The target is a DUF2789 domain-containing protein from Polynucleobacter.

Target sequence: MSMNNRTLEELFEQLGLSSQKIHMERYIERHQLKPGSNLPDAIYWAPDQKAFLIEAKAQDSEWSEVVDQLANLLIQK

Starting nanobody, numbered sequentially along its chain: DVQLVESGGGLVQPGGSLRLSCAASGFTSSIFIMGWFRQAPGKEREFIGAINLANDRTFYAVSVKGRFTISRDNSKNTLYLQMNSLRPEDTAVYYCAARDLPDGGDNKYDYWGQGTLVTVSS

Predicted starting complex, target first:
């Protein structure tokens, strides 16, 4: 099975967020994830975003690597 | 000027099926997510599911997964909610809603219909 290489841009589009570089940077700058907390449970997700994130993590999906990347970016500010 | 109008609500027996429609007008290129919510009397509004208009991926609340299906027509002006295996606890006013593609701003559903009543009762 080949490795899925979904990009951060694709993840933002999937979440219904602008994937322009400046808009993604602004989103990451404005939103915090506490170390050790569960990404889908962050308070700033709309319900559809939370539903997607739960599926993306629970099924070991093609999105799992980029979802982890996003979580790390939201922590490391 | 985005407007959303739901239709198709009514009385249905437990185990039955019903299809709701949401006619959208005033659509802008910024509308990116459309979804369904419901509110039973005395309860908070509950998310049911949504569709991403860019790639047609659908998402559902656990309470309805496997029973409800979201789709839209080829013109992308109408959102549907197919409800199967209905239960009395599905009784609620059903709302169509939409949210913009935020440019780093707020993730809220800003556009709402007036609702259509679904009653599931024997």
């Amino acid at each position: 099975m080949s490795m899925n290489n979904r990009t951060l841009e694709e993840l933002f589009e999937q979440l219904g967020l602008s994937s322009q570089k400046i808009h993604m940077e602004r989103y990451i700058e404005r939103h915090q994830l506490k170390p050790g907390s569960n990404l889908p449970d962050a308070i700033y997700w709309a319900p559809d975003q939370k539903a997607f994130l739960i599926e993306a993590k629970a099924q070991d999906s093609e999105w799992s690597e980029v979802v982890d990347q996003l979580a790390n970016l939201l922590i490391q500010k | 000027d985005v407007q959303l109008v739901e239709s198709g609500g009514g009385l249905v027996q437990p185990g039955g099926s019903l299809r709701l429609s949401c006619a959208a007008s005033g659509f802008t290129s910024s509308i990116f997510i459309m979804g369904w919510f419901r509110q039973a009397p005395g309860k908070e509004r509950e998310f049911i599911g949504a569709i991403n208009l860019a790639n047609d991926r659908t998402f559902y609340a656990v309470s309805v997964k496997g029973r409800f299906t979201i789709s839209r027509d080829n013109s992308k002006n109408t959102l549907y909610l197919q409800m199967n295996s209905l239960r009395p606890e599905d009784t609620a006013v059903y709302y169509c809603a939409a949210r913009d593609l935020p440019d780093g701003g707020d993730n809220k559903y800003d556009y709402w219909g007036q609702g259509t009543l679904v009653t599931v009762s024997s």

All structures and binding effects described here are computed, not measured.

## Variant 1: Arg99Tyr

Arg99Tyr, placed in the starting nanobody, shifts predicted binding unfavorably. In CDR3, Arg99 forms a salt bridge with target Asp48, hydrogen-bonds to the Leu15 backbone and lies against Ala46 and Gln49. The variant cannot be placed reliably on the target, plausibly because tyrosine lacks arginine's charged, multipronged tip. The starting design remains the current lead.

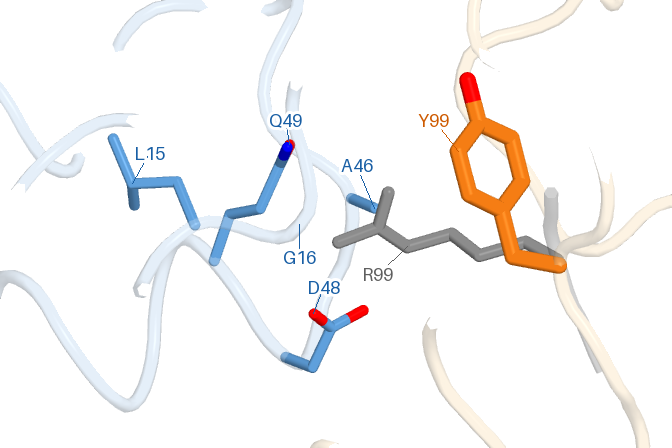
Arg99Tyr overlaid on the earlier pose, with the old side chain gray, the new one orange, and target Leu15, Ala46, Asp48 and Gln49 blue. Dashes in these pictures mark polar contacts in a single prediction; only those that persist from model to model count as bonds in the text.

## Variant 2: Asn52Met

With Asn52Met in place, predicted binding is weaker than for the current lead. Asn52 in CDR2 hydrogen-bonds to the backbone of target Glu13. Methionine's side chain cannot donate such a bond, which may explain why no convincing complex emerges. Asn52 stays.

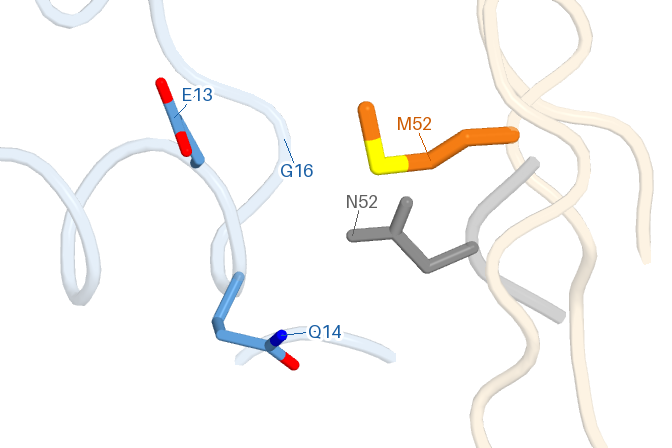
Asn52Met beside target Glu13, Gln14 and Gly16.

## Variant 3: Pro102Gly

Pro102Gly is predicted to render the nanobody more potent at binding. Pro102 in CDR3 rests against target Leu17, whereas glycine makes backbone-to-backbone hydrogen bonds with target Gly16 and Ser18. Glycine has the amide hydrogen that proline lacks and more freedom to turn, which probably lets the chains pair. This variant becomes the current lead.

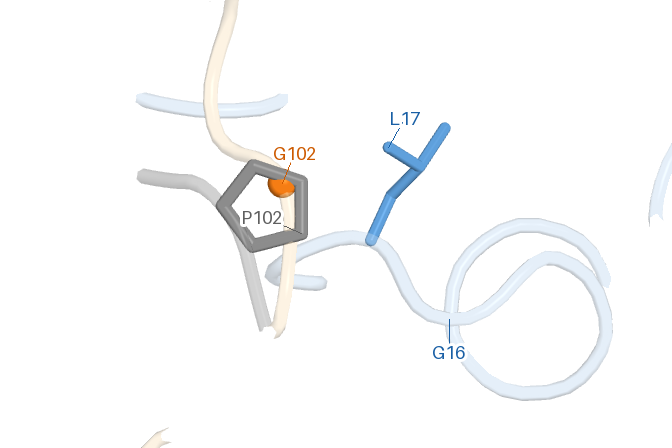
Pro102Gly beside target Gly16 and Leu17.

## Variant 4: Arg99His/Asn107Phe

Arg99His/Asn107Phe, placed in the current lead, shifts computed binding very unfavorably and is dropped. Histidine is shorter than arginine and mostly neutral, a poor salt-bridge partner for target Asp48. Phenylalanine cannot reproduce the hydrogen bond from CDR3's Asn107 to target Gln49. The bound arrangement is uncertain, and either mutation could be responsible.

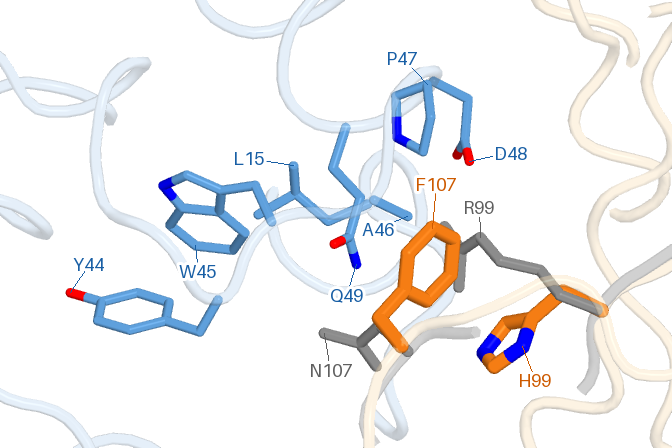
Arg99His/Asn107Phe overlaid on the earlier pose, near target Leu15 and Tyr44 through Gln49.

## Variant 5: Asp103His

With Asp103His in place, modelled binding is about the same as for the current lead, which is retained. Asp103 in CDR3 only grazes target Ser18, His23 and Arg26, and histidine just brushes His23. Elsewhere, binder Asn107 gains a hydrogen bond to target Tyr27, while binder Asn52 loses one to the target's Gln14 backbone. These changes may offset each other.

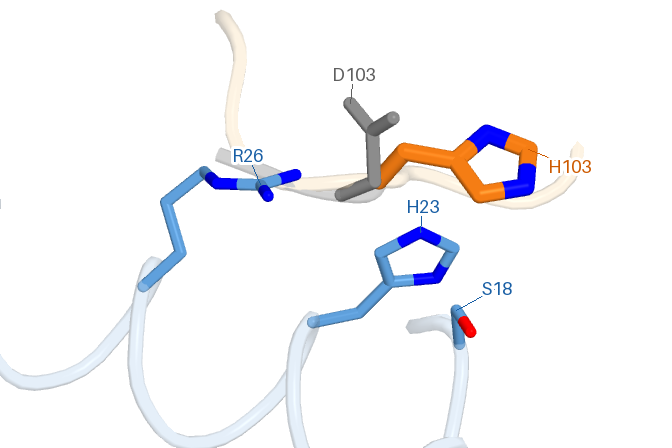
Asp103His near target Ser18, His23 and Arg26.

## Variant 6: Asn107Trp

Asn107Trp is expected to make the nanobody a less potent binder. The small amide of Asn107 both touches and hydrogen-bonds to target Gln49. With tryptophan there is no dependable model of the complex, but its double ring may simply be too bulky here. Asn107 is kept.

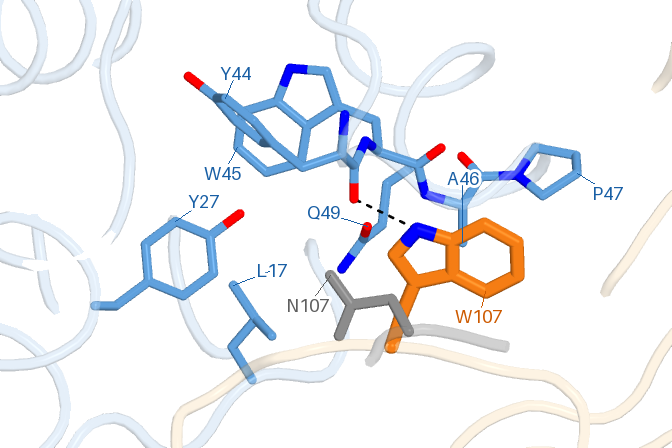
Asn107Trp among target Leu17, Tyr27, Tyr44 and Gln49.

## Variant 7: Ile33Arg/Asn55Gln

Adding Ile33Arg/Asn55Gln to the current lead moves predicted binding unfavorably, so neither is kept. Ile33 in CDR1 sits against target Gly16 and Asp48, while Asn55 in CDR2 hardly reaches target Gln14. Arginine might seem a natural partner for Asp48, but its length could spoil a close fit. The variant's placement is unresolved, as is each mutation's share of the loss.

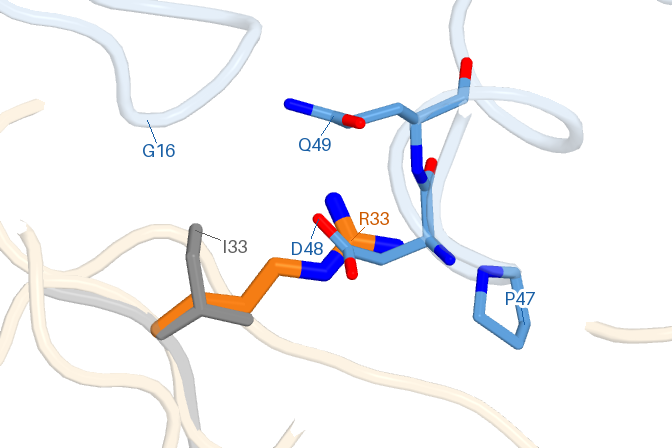
Ile33Arg overlaid on the earlier pose, near target Gly16, Pro47, Asp48 and Gln49.

## Variant 8: Arg99Lys/Leu101Tyr

With Arg99Lys/Leu101Tyr in place, computed binding is far weaker than for the current lead. Lysine keeps the charge of Arg99 but may not engage target Asp48 and the Leu15 backbone at once. Leu101 in CDR3 lies along target Gly16, Leu17 and Ser18, where tyrosine could be crowded. No clear binding mode emerges to test either idea, and the pair is set aside.

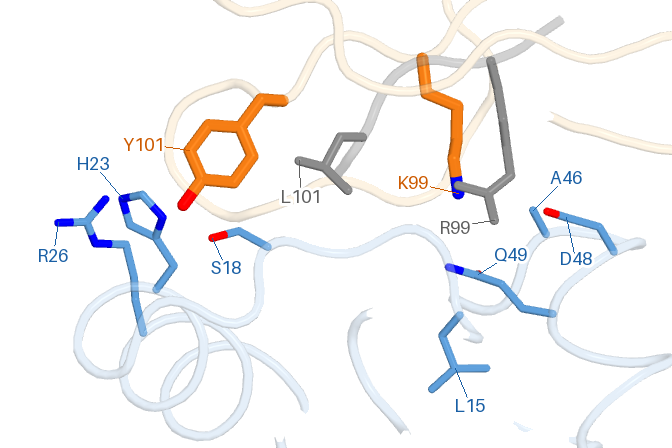
Arg99Lys/Leu101Tyr with target Leu15, Ser18, His23, Arg26 and Asp48.

## Variant 9: Asn107Tyr/Tyr109Gln

Asn107Tyr/Tyr109Gln renders the nanobody much less potent in predicted binding and is not carried forward. Binder Asn107 engages target Gln49, while Tyr109, also in CDR3, presses against target Pro47 and Asp48 and hydrogen-bonds to the latter. The variant has no well-defined bound position. Added bulk at 107, the missing ring at 109, or both could account for this.

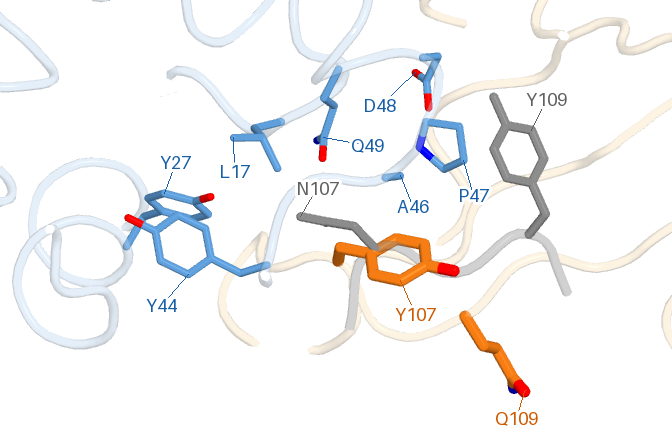
Asn107Tyr/Tyr109Gln with target Tyr27, Tyr44, Pro47, Asp48 and Gln49.

## Variant 10: Tyr109Val

Tyr109Val alone, placed in the current lead, shifts modelled binding sharply for the worse. Valine has no hydroxyl to offer target Asp48 and is probably too short to cover Pro47 as the ring does, although its own contacts cannot be assigned. Tyr109 stays.

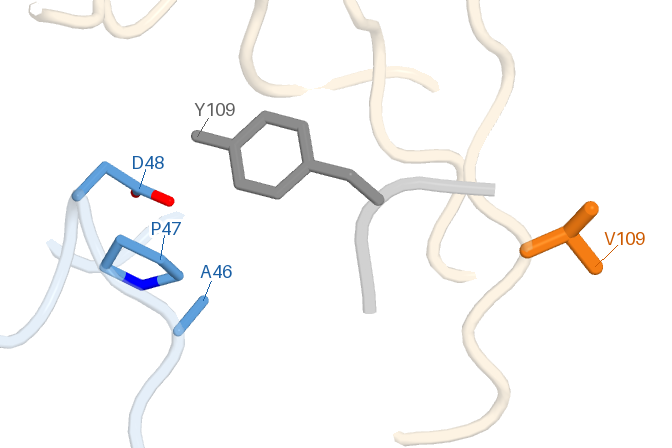
Tyr109Val overlaid on the earlier pose, beside target Ala46, Pro47 and Asp48.

## Variant 11: Phe32Ala

With Phe32Ala in place, predicted binding is stronger than for the current lead. Phe32 in CDR1 makes no consistent contact with the target, and alanine only skims target Gly16, so the contacts do not explain the gain. Removing the ring might help the loop settle. The mutation joins Pro102Gly in the current lead.

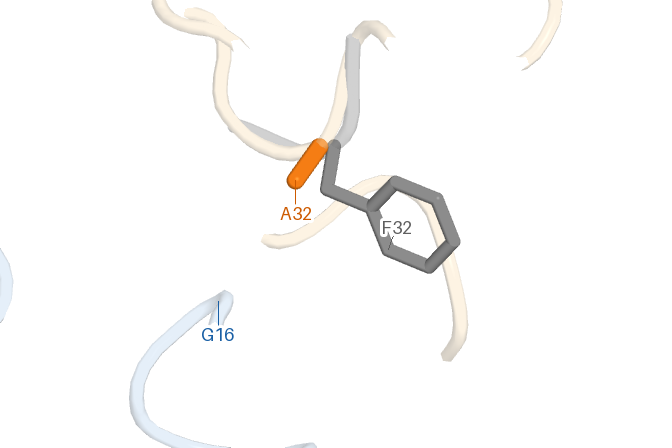
Phe32Ala near target Gly16.

## Variant 12: Ile33Lys/Asp103Gln

Ile33Lys/Asp103Gln is predicted to leave the nanobody far less potent at binding and is dropped. In the current lead, Ile33 touches target Gly16 and Asp48, and Asp103 touches target His23. The new contacts are uncertain. Since position 103 tolerates histidine, suspicion falls on the long, charged residue at 33, though that mutation is not tested alone.

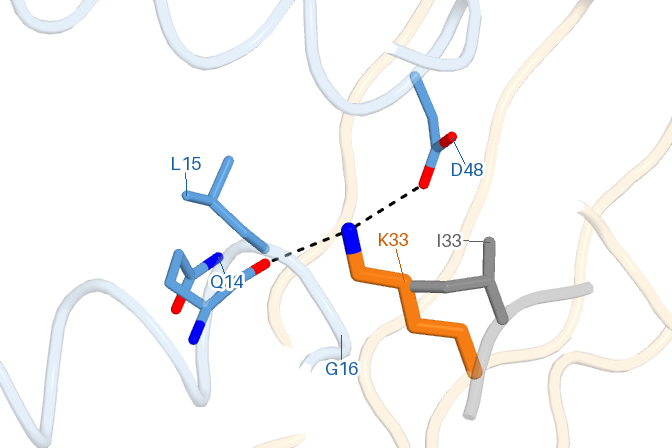
Ile33Lys near target Gln14, Leu15, Gly16 and Asp48.

## Variant 13: Arg99Tyr

Arg99Tyr, now placed in a lead carrying Phe32Ala/Pro102Gly, shifts computed binding very unfavorably. Here Arg99 hydrogen-bonds to the backbone of target Gly16 as well as Leu15, while keeping its salt bridge to Asp48. Tyrosine again yields no trustworthy complex, suggesting that gains elsewhere cannot replace this network. Arg99 remains.

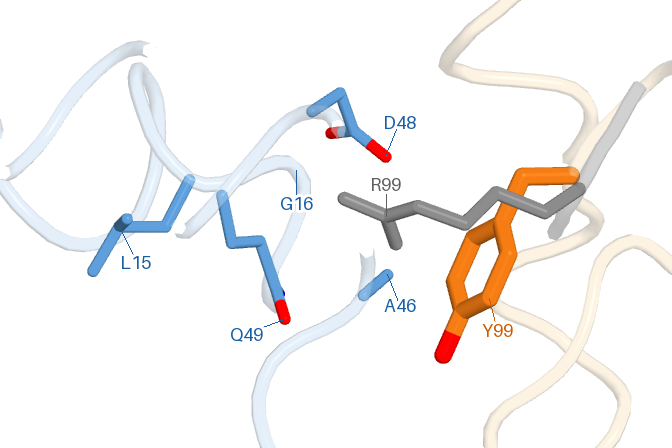
Arg99Tyr overlaid on the earlier pose, with target Leu15, Gly16, Ala46, Asp48 and Gln49.

## Variant 14: Ala54Lys/Asn55Thr

With Ala54Lys/Asn55Thr in CDR2, binding is expected to be stronger than for the current lead. Ala54 has no lasting target contact, whereas lysine reaches target Glu13 to form a salt bridge. Threonine, like Asn55, hydrogen-bonds to target Gln14 and also nestles against it, as binder Arg57 now does. Charge pairing and closer packing may both contribute, and the two mutations enter the current lead together.

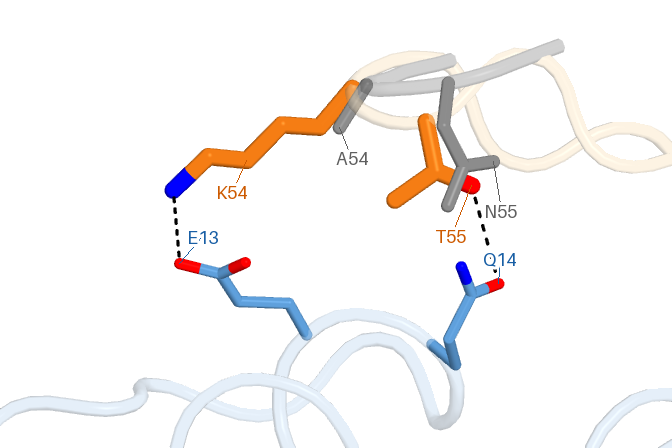
Ala54Lys/Asn55Thr beside target Glu13 and Gln14.

## Variant 15: Ile33His/Lys54His

Ile33His/Lys54His makes the nanobody a much less potent binder in the predictions. His33 still touches target Asp48 and adds a hydrogen bond to it, and binder Ala32 settles against target Gly16. However, His54 loses the salt bridge to target Glu13, and binder Arg57 leaves target Gln14. Those losses may outweigh the gains, or histidine may itself fit poorly at 33. The current lead is unchanged.

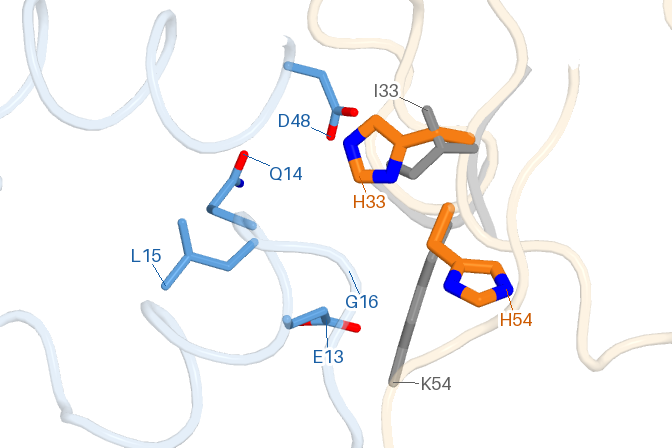
Ile33His/Lys54His with target Glu13 through Gly16 and Asp48.

## Variant 16: Gly102Asp/Tyr109Phe

Gly102Asp/Tyr109Phe, placed in the current lead, shifts predicted binding unfavorably and is not adopted. Asp102 keeps the backbone bond to target Gly16 and touches Leu17, but loses the bond to Ser18. Phe109 lies against target Pro47 and Asp48 without tyrosine's hydrogen bond. Binder Asp103 gains a salt bridge with target Arg26, and binder Ala32 and Asn107 meet target Gly16 and Ala46, respectively. One or both lost hydrogen bonds seem to matter more than these additions.

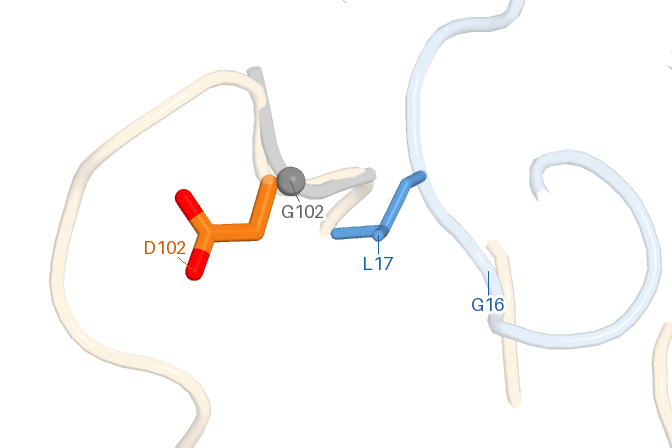
Gly102Asp beside target Gly16 and Leu17.

## The resulting design

The best design is variant 14, which carries Phe32Ala/Ala54Lys/Asn55Thr/Pro102Gly. Its predicted binding is far better than that of the starting nanobody, and its interface is modelled with confidence.

Final sequence: DVQLVESGGGLVQPGGSLRLSCAASGFTSSIAIMGWFRQAPGKEREFIGAINLKTDRTFYAVSVKGRFTISRDNSKNTLYLQMNSLRPEDTAVYYCAARDLGDGGDNKYDYWGQGTLVTVSS

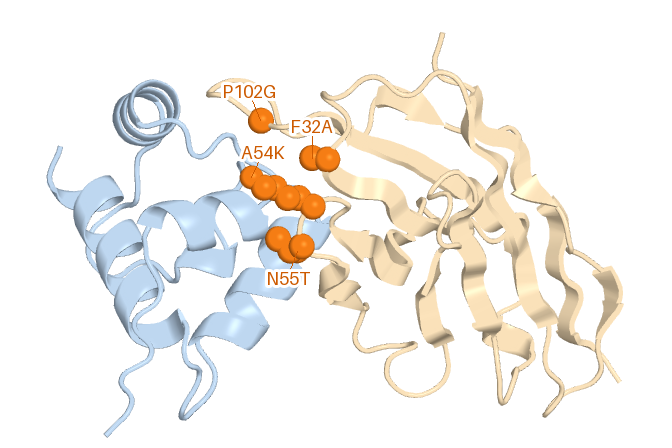
The final complex, with the target pale blue, the binder pale orange and side chains that differ from the start as orange spheres.

## What this target wants from a binder

The predictions favor a binder that holds two target stretches, Glu13 to Ser18 and Ala46 to Glu55. Arginine at binder position 99 links them by reaching both backbone atoms and Asp48. Around it, the favored design has tyrosine at 109 to hydrogen-bond to target Asp48, a small amide at 107 beside target Gln49, and aliphatic side chains at 33 and 101. Glycine at 102 allows pairing with the target backbone.

In CDR2, the predictions favor asparagine at 52 and the combination of lysine at 54 and threonine at 55, facing target Glu13 and Gln14. Binder Phe37, Phe47 and Phe59 cover target Pro47, Ala51 and Phe52, and binder Arg57 and Lys65 pair with target Glu55, though no variant tests these positions. Alanine is preferred to phenylalanine at binder position 32, and 103 accepts aspartate or histidine.

The predictions argue against replacing binder Arg99 or Tyr109, putting methionine at 52 or placing an aromatic ring at 107. Long, basic residues at 33 also look unfavorable, though that evidence comes only from paired mutations.